The target is a DNA-binding transcriptional regulator from the Terrabacteria group, or possibly one domain of it.

Target sequence: MTGKERRRRIVSLLSGARGTLTGAGLAQSCEVSRQVIVQDMALLKAEGVEILSTNRGYCLAPPSNARPRRLIKVRHDASQVAEELNLIVDLGGTVEDTVVNHHSYGRLCAPLNVSSRRDVRRFVEGLASSRSSLLSGITSGYHFHHVSAPDEGVLDEIETELGRRGFLASRTAWELESTLA

Starting minibinder: SIDALREFFLSVPLPPELMRQAMRVVEAMRDQERNGASPVEVRQVRYLASILYYPAEEERRRQQ

Modelled complex:
């Protein structure tokens, strides 16, 4: 079975599943290592196949009703990082990245892909254990997240709750005009 | 130093897209140092750097 044939089989298995398939289960079905499955997922994503990677395994995003995604401006201090992220994931959201818009440098982005309290804990502990002095003192301010969710209603709920908790920040007129910056 | 951070990122086998973002963030830090920036702008870019830094540090430890 060629790699191309194997990747087609993976898409077929994911399309027919009622939920997620584990990496171990896919490796067994395709008679390859789990590392090969990880590489296949990267290649499929690069080819434009919308694969969701979760802590339970892999699934396809629904076609034509692709998982809605919103750029949300947030503000909080460093002590509130876990609280803000947990709020989003508890409501069913995934925090895909952190984005800063900068007039001179454009959109700067760092991926996160946080979708559970476990992911949030690992992230916060990783930041706290960092040894770089240049990066010490994670600090308050505003930034953006791309947040995805199962439907627009969940995204509306997330924004409402972020607002209630005081984490939602208003965009400037500049930011409203330049959603791409 | 910012140069030390740059060399750190280059020493880790990061996926190409992640490496590209790391280098853009490092260059933004250098430009802020040379040309000045508000404390808020500096903190924003440093926060992005920290988000990129800690998983790269974990990956380097695994390679050792």
């Amino acid at each position: 079975m060629t790699g191309k044939e194997r990747r087609r089989r993976i898409v077929s298995l994911l399309s027919g599943a009622r939920g997620t398939l584990t990496g171990a289960g896919l490796a067994q079905s395709c008679e390859v290592s789990r590392q090969v499955i990880v590489q296949d997922m990267a290649l499929l994503k690069a080819e434009g196949v919308e694969i969701l990677s979760t802590n339970r395994g892999y699934c396809l995003a629904p076609p034509s009703n692709a998982r809605p995604r919103r750029l949300i401006k947030v503000r909080h201090d460093a002590s509130q990082v876990a609280e803000e992220l947990n709020l989003i994931v508890d409501l069913g959201g995934t925090v895909e990245d952190t984005v800063v818009n900068h007039h001179s440098y454009g959109r700067l982005c760092a991926p996160l892909n946080v979708s559970s309290r476990r992911d949030v804990r690992r992230f916060v502990e990783g930041l706290a254990s960092s040894r770089s002095s240049l990066l010490s003192g994670i600090t308050s301010g505003y930034h953006f997240h791309h947040v995805s969710a199962p439907d627009e209603g969940v995204l509306d709920e997330i924004e409402t709750e972020l607002g209630r908790r005081g984490f939602l920040a208003s965009r400037t007129a500049w930011e409203l005009e330049s959603t791409l910056a | 130093s910012i140069d030390a951070l740059r060399e750190f990122f280059l020493s880790v086998p990061l996926p190409p897209e992640l490496m590209r973002q790391a280098m853009r963030v490092v260059e933004a830090m250098r430009d802020q140092e040379r040309n000045g920036a508000s404390p808020v702008e500096v903190r924003q870019v440093r926060y992005l750097a920290s988000i990129l830094y800690y998983p790269a540090e974990e990956e380097r430890r695994r390679q050792q």

Every structure and every gain or loss in binding described here is a computed prediction, and none has been checked by measurement.

## A28M

Does A28M help or hurt? It hurts predicted binding badly, so the starting design remains the baseline.

Ala28, in the binder's second helix, rests against the target's Tyr105. Methionine still reaches that ring, but the whole binder shifts. Its Arg24 loses touch with the target's Leu108, and its Asp31 no longer nestles against Tyr105. Some new contacts form, yet the long side chain seems to need more room than this spot offers.

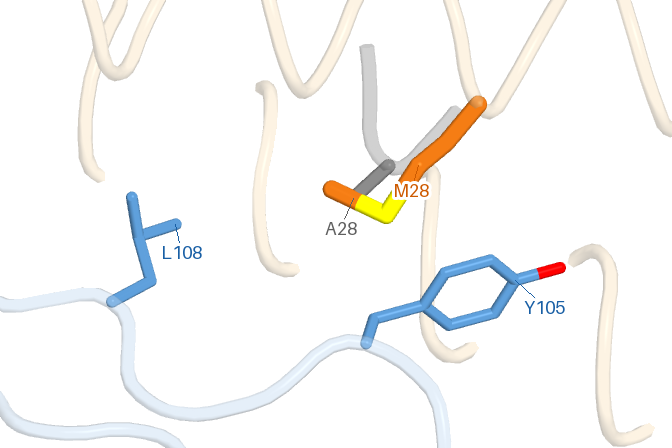
A28M beside the target's Tyr105 and Leu108, with the old side chain in gray, the new one in orange and target residues in blue. Dashes in these pictures mark polar contacts in a single prediction; a bond that most other predictions lack is treated as absent in the text.

## Y53R

Is a candidate with Y53R at least as good as the baseline? No, it is predicted to fall far short.

Tyr53, in the binder's third helix, lies against the target's Ser130 and Leu135. With arginine there, the binder cannot be placed reliably, so there are no new contacts to read. A flexible, charged side chain is plausibly a poor substitute for a flat ring covering a leucine.

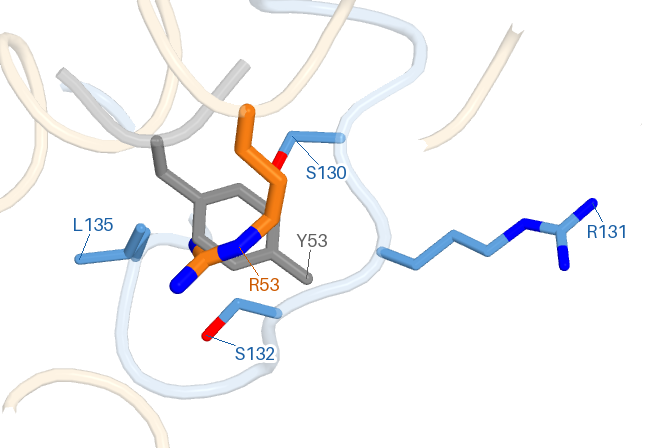
Y53R laid onto the earlier design's pose, near the target's Ser130, Arg131, Ser132 and Leu135.

## Q32M and P55Q

How would the binder fare with both Q32M and P55Q? Likely better, and this candidate becomes the baseline.

Binder position 32, in the second helix, only grazes the target's His102 before and after. Pro55, in the third helix, has no lasting contact, whereas Gln55 hydrogen bonds to the backbone of the target's Pro111. Elsewhere, the binder's Val25 meets target Leu108 and its Arg46 bonds to the backbone of target Ser136. Removing a proline may also steady the helix, but neither mutation can be credited alone.

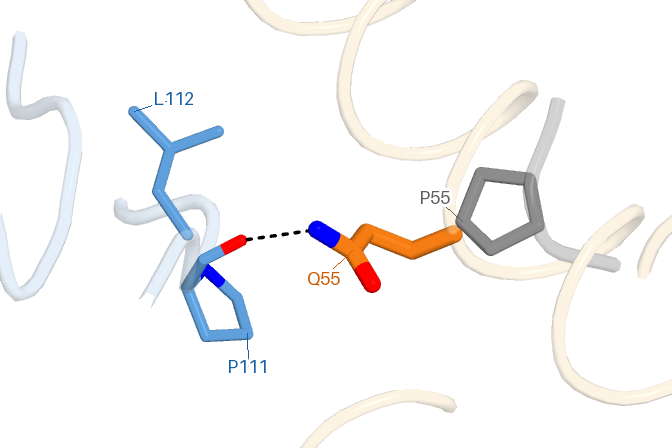
P55Q next to the target's Pro111 and Leu112.

## E27P

Is E27P a good idea or a bad one? Neither, really: predicted binding holds steady, and the baseline stays.

Glu27, in the binder's second helix, leans on the target's Tyr105, and proline does too. Other contacts are traded, with some lost and others gained. Proline usually strains a helix, so the tolerance is surprising, but it suggests that the glutamate's charge adds little.

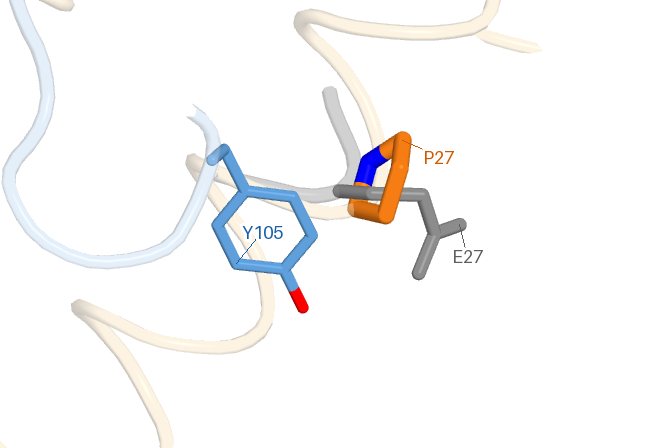
E27P beside the target's Tyr105.

## L48Y and E58R

Do L48Y and E58R together help or hurt? They hurt severely in the prediction, and both are dropped.

The binder's Leu48 sits against Thr98, Leu108, Cys109 and Ala110 on the target's strands, while its Glu58, further along the third helix, brushes target Arg122. The candidate has no dependable modelled position. Tyrosine could crowd the leucine's space, and arginine would bring a positive charge near another. Either or both could be responsible.

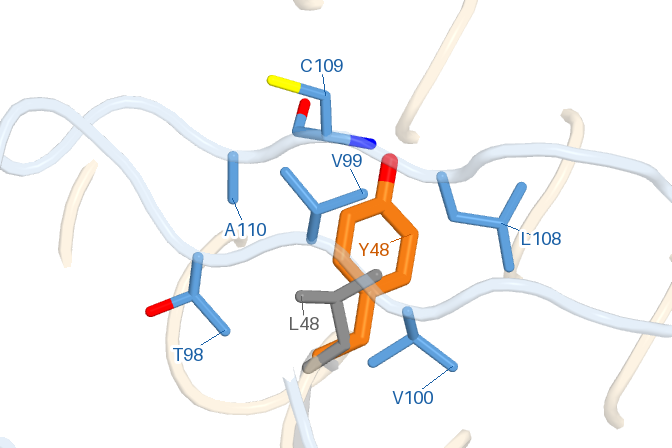
L48Y among the target's Thr98, Val100, Leu108, Cys109 and Ala110.

## Q21S

Does Q21S clear the bar set by the baseline? Yes, it is predicted to match it, though a tie is not carried forward.

Gln21, in the binder's second helix, lies against the target's Cys109 and hydrogen bonds to its backbone. Serine keeps the bond and gives up the packing, while contacts elsewhere rearrange. A small polar group apparently does about as much here as glutamine.

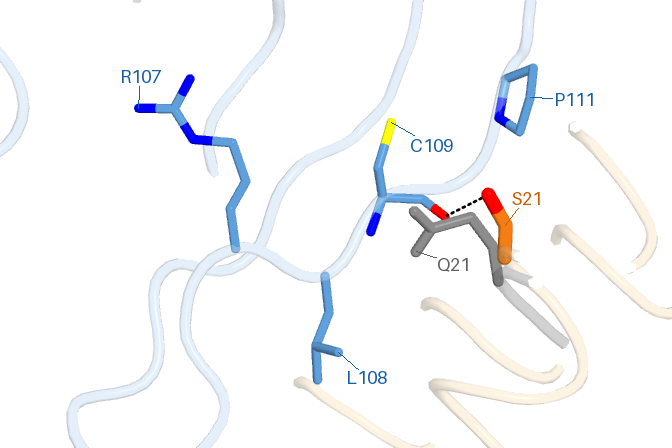
Q21S near the target's Leu108, Cys109 and Pro111.

## D31Q

Were the binder to carry D31Q, how would it compare? Likely on par with the baseline, which stays as it is.

In this baseline, Asp31 in the second helix only skims the target's stretch from His102 to Tyr105. Glutamine settles against Tyr105, as does the binder's neighboring Met32. The closer fit brings no computed benefit, and the contacts do not explain why.

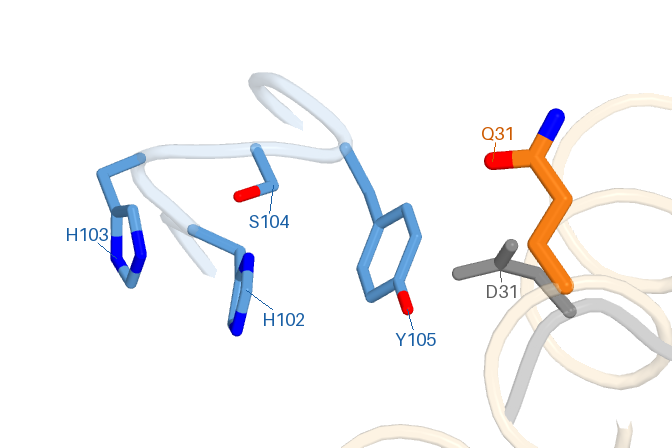
D31Q alongside the target's His102, His103, Ser104 and Tyr105.

## I51M

What about I51M, good idea or bad? Bad: predicted binding drops, and isoleucine stays.

Ile51, in the binder's third helix, fits among the target's Thr98, Ala110, Leu112 and Phe123. Methionine touches the same residues, so lost partners cannot explain the drop. This largely hydrophobic patch may prefer a compact, branched shape to a flexible chain that gives up more freedom on binding.

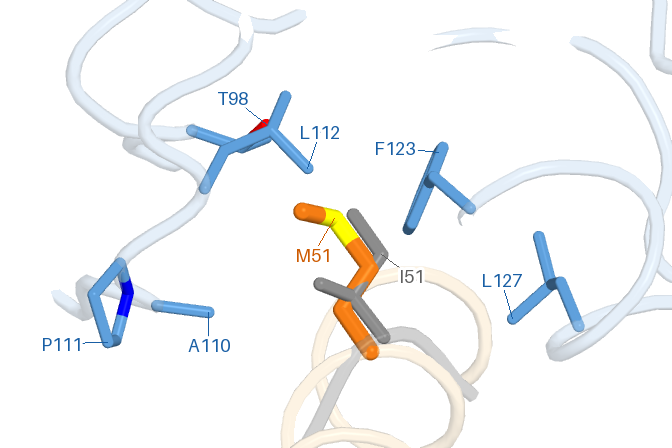
I51M among the target's Thr98, Ala110, Leu112 and Phe123.

## Y47T

Does Y47T help or hurt? Neither, by the prediction, so the baseline is unchanged.

Tyr47, in the binder's third helix, contacts the target's Ile138 and His143. Threonine is left with only a faint touch on Ile138. The binder's Leu48 picks up target Val100, though several other contacts fade. The ring looks important, but it appears to be dispensable.

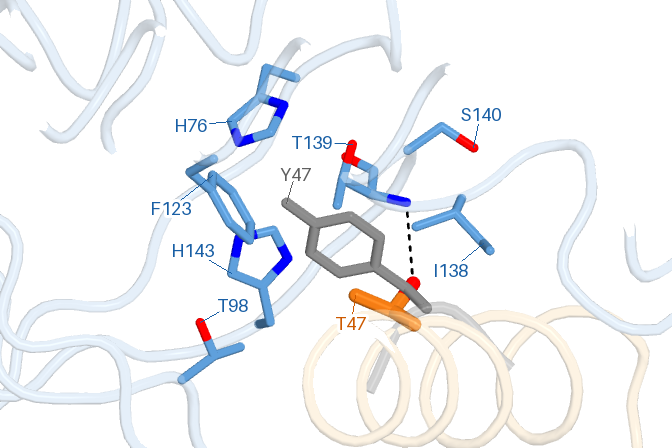
Y47T near the target's Thr98, Ile138 and His143.

## L18F and L52V

Can a candidate with L18F and L52V keep up with the baseline? No, it is expected to fall short, and neither mutation is kept.

Leu18 in the binder's second helix touches the target's Pro111, and Leu52 in the third touches target Ala110. Both replacements keep those partners, although the binder's Val25 loses target Leu108. Phenylalanine may be too bulky, or valine too short and less suited to a helix. The pairing leaves that open.

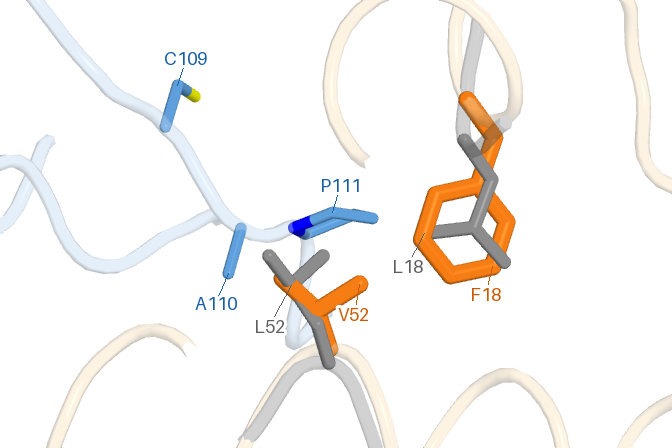
L52V and L18F by the target's Cys109, Ala110 and Pro111.

## E41R and E58L

How would the binder do with E41R and E58L? Likely about as well as the baseline, so both glutamates remain.

The binder's Glu41, early in the third helix, hydrogen bonds to the target's His102 and His103. Arginine merely skirts target Asn101 and His102. At binder position 58, leucine gives up glutamate's light contact with target Arg122. Unless the mutations offset each other, neither acidic side chain seems essential.

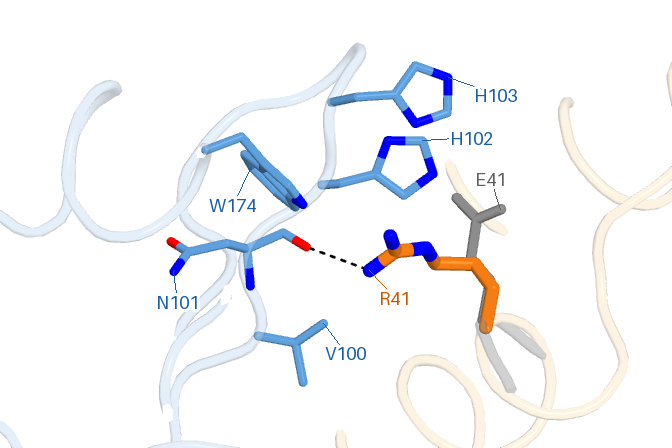
E41R near the target's Asn101, His102 and His103.

## Q44S

Is Q44S a good move or a bad one? Neither: modelled binding holds level, and Gln44 stays.

From the binder's third helix, Gln44 touches the target's Val100 and Tyr142 and hydrogen bonds to the Tyr142 backbone. Serine preserves the bond and the Val100 contact, while the binder's Val40 takes over the packing against Tyr142. A neighbor may be covering for the shorter side chain.

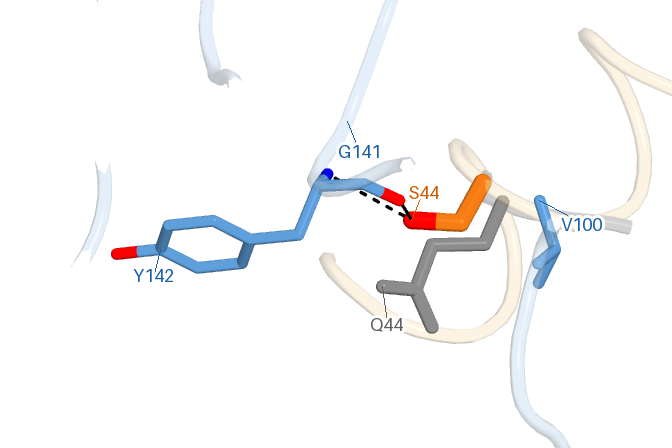
Q44S beside the target's Val100, Gly141 and Tyr142.

## Q21H

Does Q21H help or hurt? It helps predicted binding, and this candidate becomes the baseline.

Histidine gives up the hydrogen bond from binder Gln21 to the target's Cys109 backbone, but its ring lies against both Cys109 and Pro111. The binder's Leu48 also trades target Cys109 and Ala110 for Val100. Aromatic rings often sit well against proline. Since serine kept the bond and only tied, broader surface coverage is a plausible source of the gain.

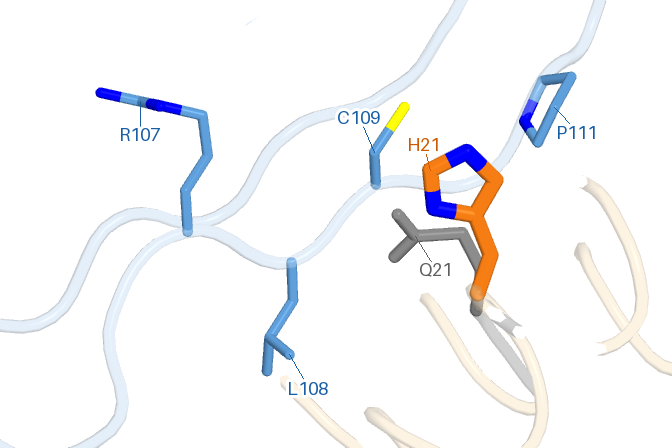
Q21H near the target's Leu108, Cys109 and Pro111.

## I2V

Is the I2V candidate at least as good as the baseline? Yes, it is predicted to be level, and the baseline stands.

Ile2, in the binder's first helix, touched the target's Leu134 in the starting design but now has no lasting contact. Valine has none either. The binder's Tyr47 loses target Ile138 at no apparent cost, which fits the earlier tolerance of threonine there.

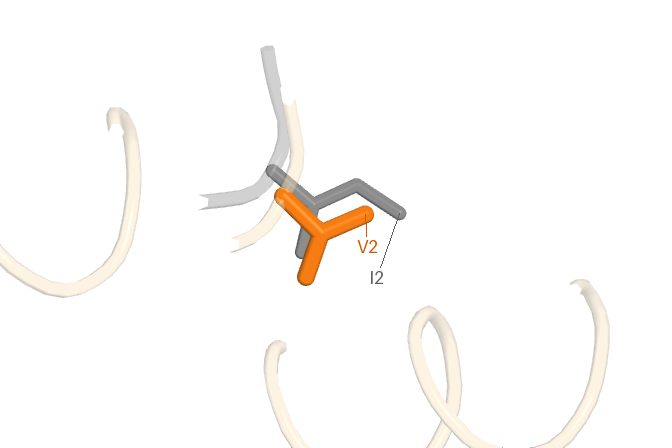
I2V, with no target residue close enough to be drawn.

## A49E and L52A

Were the binder to carry A49E and L52A, how would it fare? Likely far worse, so both are left behind.

In the binder's third helix, Ala49 is just within reach of the target's Leu135, and Leu52 covers target Ala110. The candidate's placement is too uncertain to yield contacts. Glutamate adds charge near a greasy surface, while alanine removes hydrophobic bulk. Both candidates that shorten Leu52 lose ground, though each carries another mutation that could be to blame.

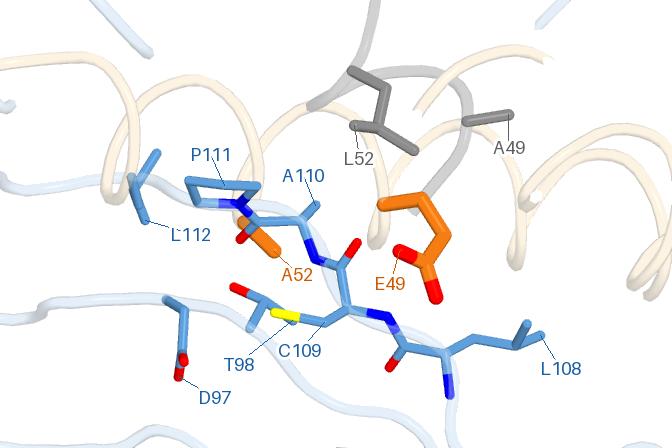
L52A and A49E laid onto the earlier design's pose, near the target's Thr98, Leu108, Ala110 and Pro111.

## Q55L

Good idea or bad idea: Q55L? Neither, as predicted binding stays put, and glutamine is retained.

The binder's Gln55 hydrogen bonds to the backbone of target Pro111, whereas leucine rests against that proline. The binder's Leu48 regains target Cys109 and Ala110 as some other contacts slip. Hydrophobic contact can apparently stand in for the bond, a caution against crediting that bond for the earlier gain with P55Q.

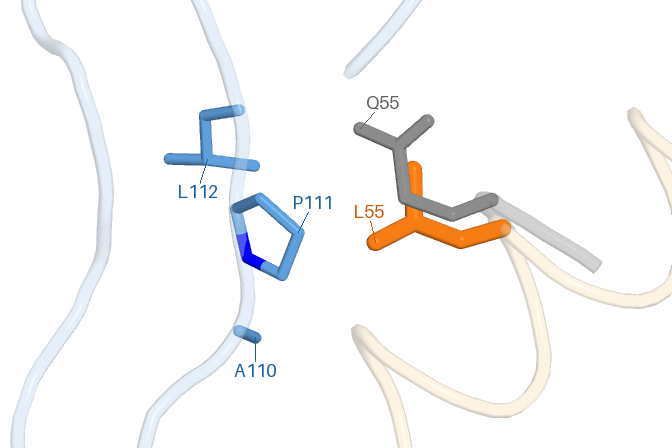
Q55L beside the target's Ala110, Pro111 and Leu112.

## E41R and Y54Q

Do E41R and Y54Q help or hurt? Together they hurt predicted binding greatly, and the baseline stays.

The binder's Arg41 keeps glutamate's contact with target His102 and adds a hydrogen bond to the target's Asn101 backbone. Binder Tyr54 lies along a target helix, over Arg122, Phe123 and Gly126. Glutamine still touches the last two and bonds to the Arg122 backbone, but it lacks a broad face to cover the glycine. E41R was tolerated in another pairing, so suspicion falls on Y54Q, though it is not tested alone.

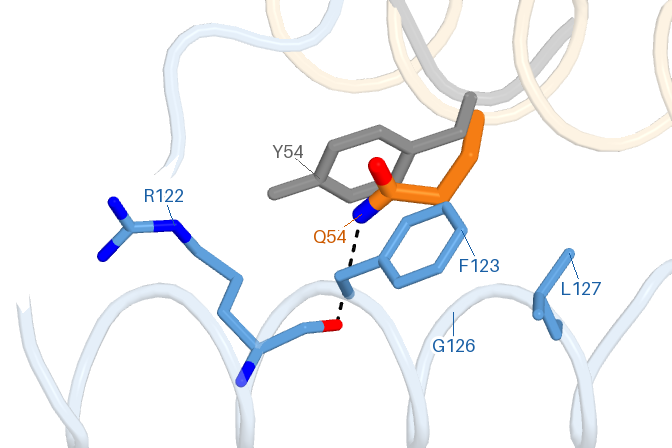
Y54Q against the target's Arg122, Phe123, Gly126 and Leu127.

## A28V

Does A28V clear the baseline's bar? Yes, it is predicted to surpass it, and the mutation is kept.

Valine holds on to alanine's contact with the target's Tyr105 and also reaches target Leu108. The binder's Asp31 gains a hydrogen bond to Tyr105, while its Arg24 loses one to the target's Arg107 backbone. Methionine here shifted the starting design, so the likely lesson is about size: a short, branched side chain fills the gap without crowding it.

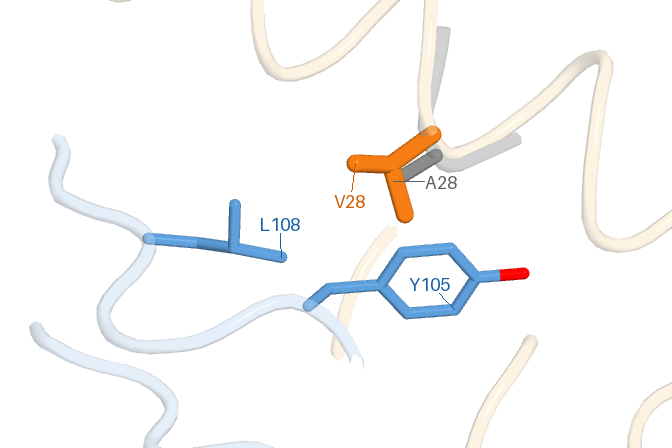
A28V beside the target's Tyr105 and Leu108.

## What this target wants

The best design carries Q21H, A28V, Q32M and P55Q. It is predicted to bind far better than the starting design, with a confidently modelled interface.

Final minibinder: SIDALREFFLSVPLPPELMRHAMRVVEVMRDMERNGASPVEVRQVRYLASILYYQAEEERRRQQ

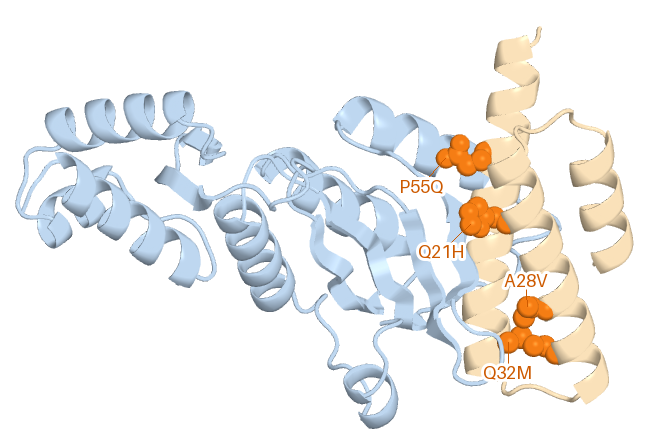
The whole final complex, with the target in pale blue, the binder in pale orange and side chains that differ from the start as orange spheres.

The predictions favor a closely fitted hydrophobic center on the binder's third helix, with Leu48, Ile51 and Leu52 covering the target's surface around Thr98, Leu108, Ala110 and Phe123. They also favor aromatic rings at binder positions 53 and 54, the latter over target Phe123 and Gly126. Ile51 and Tyr53 are supported by single mutations, while the evidence for the others comes from pairs.

On the binder's second helix, the predictions favor histidine at 21 against target Cys109 and Pro111, and a compact valine at 28 against target Tyr105 and Leu108. Met32 and Gln55 are favored as a pair, with leucine doing as well at 55. Binder positions 2, 27, 31, 44 and 47 tolerate the substitutions tried.

The changes to avoid, on these predictions, are methionine at 28 or 51, arginine at 53 and, less certainly, resizing the central leucines, adding charge at 49 or removing the ring at 54. Overall, side chains that fit the surface appear to matter more here than extra hydrogen bonds.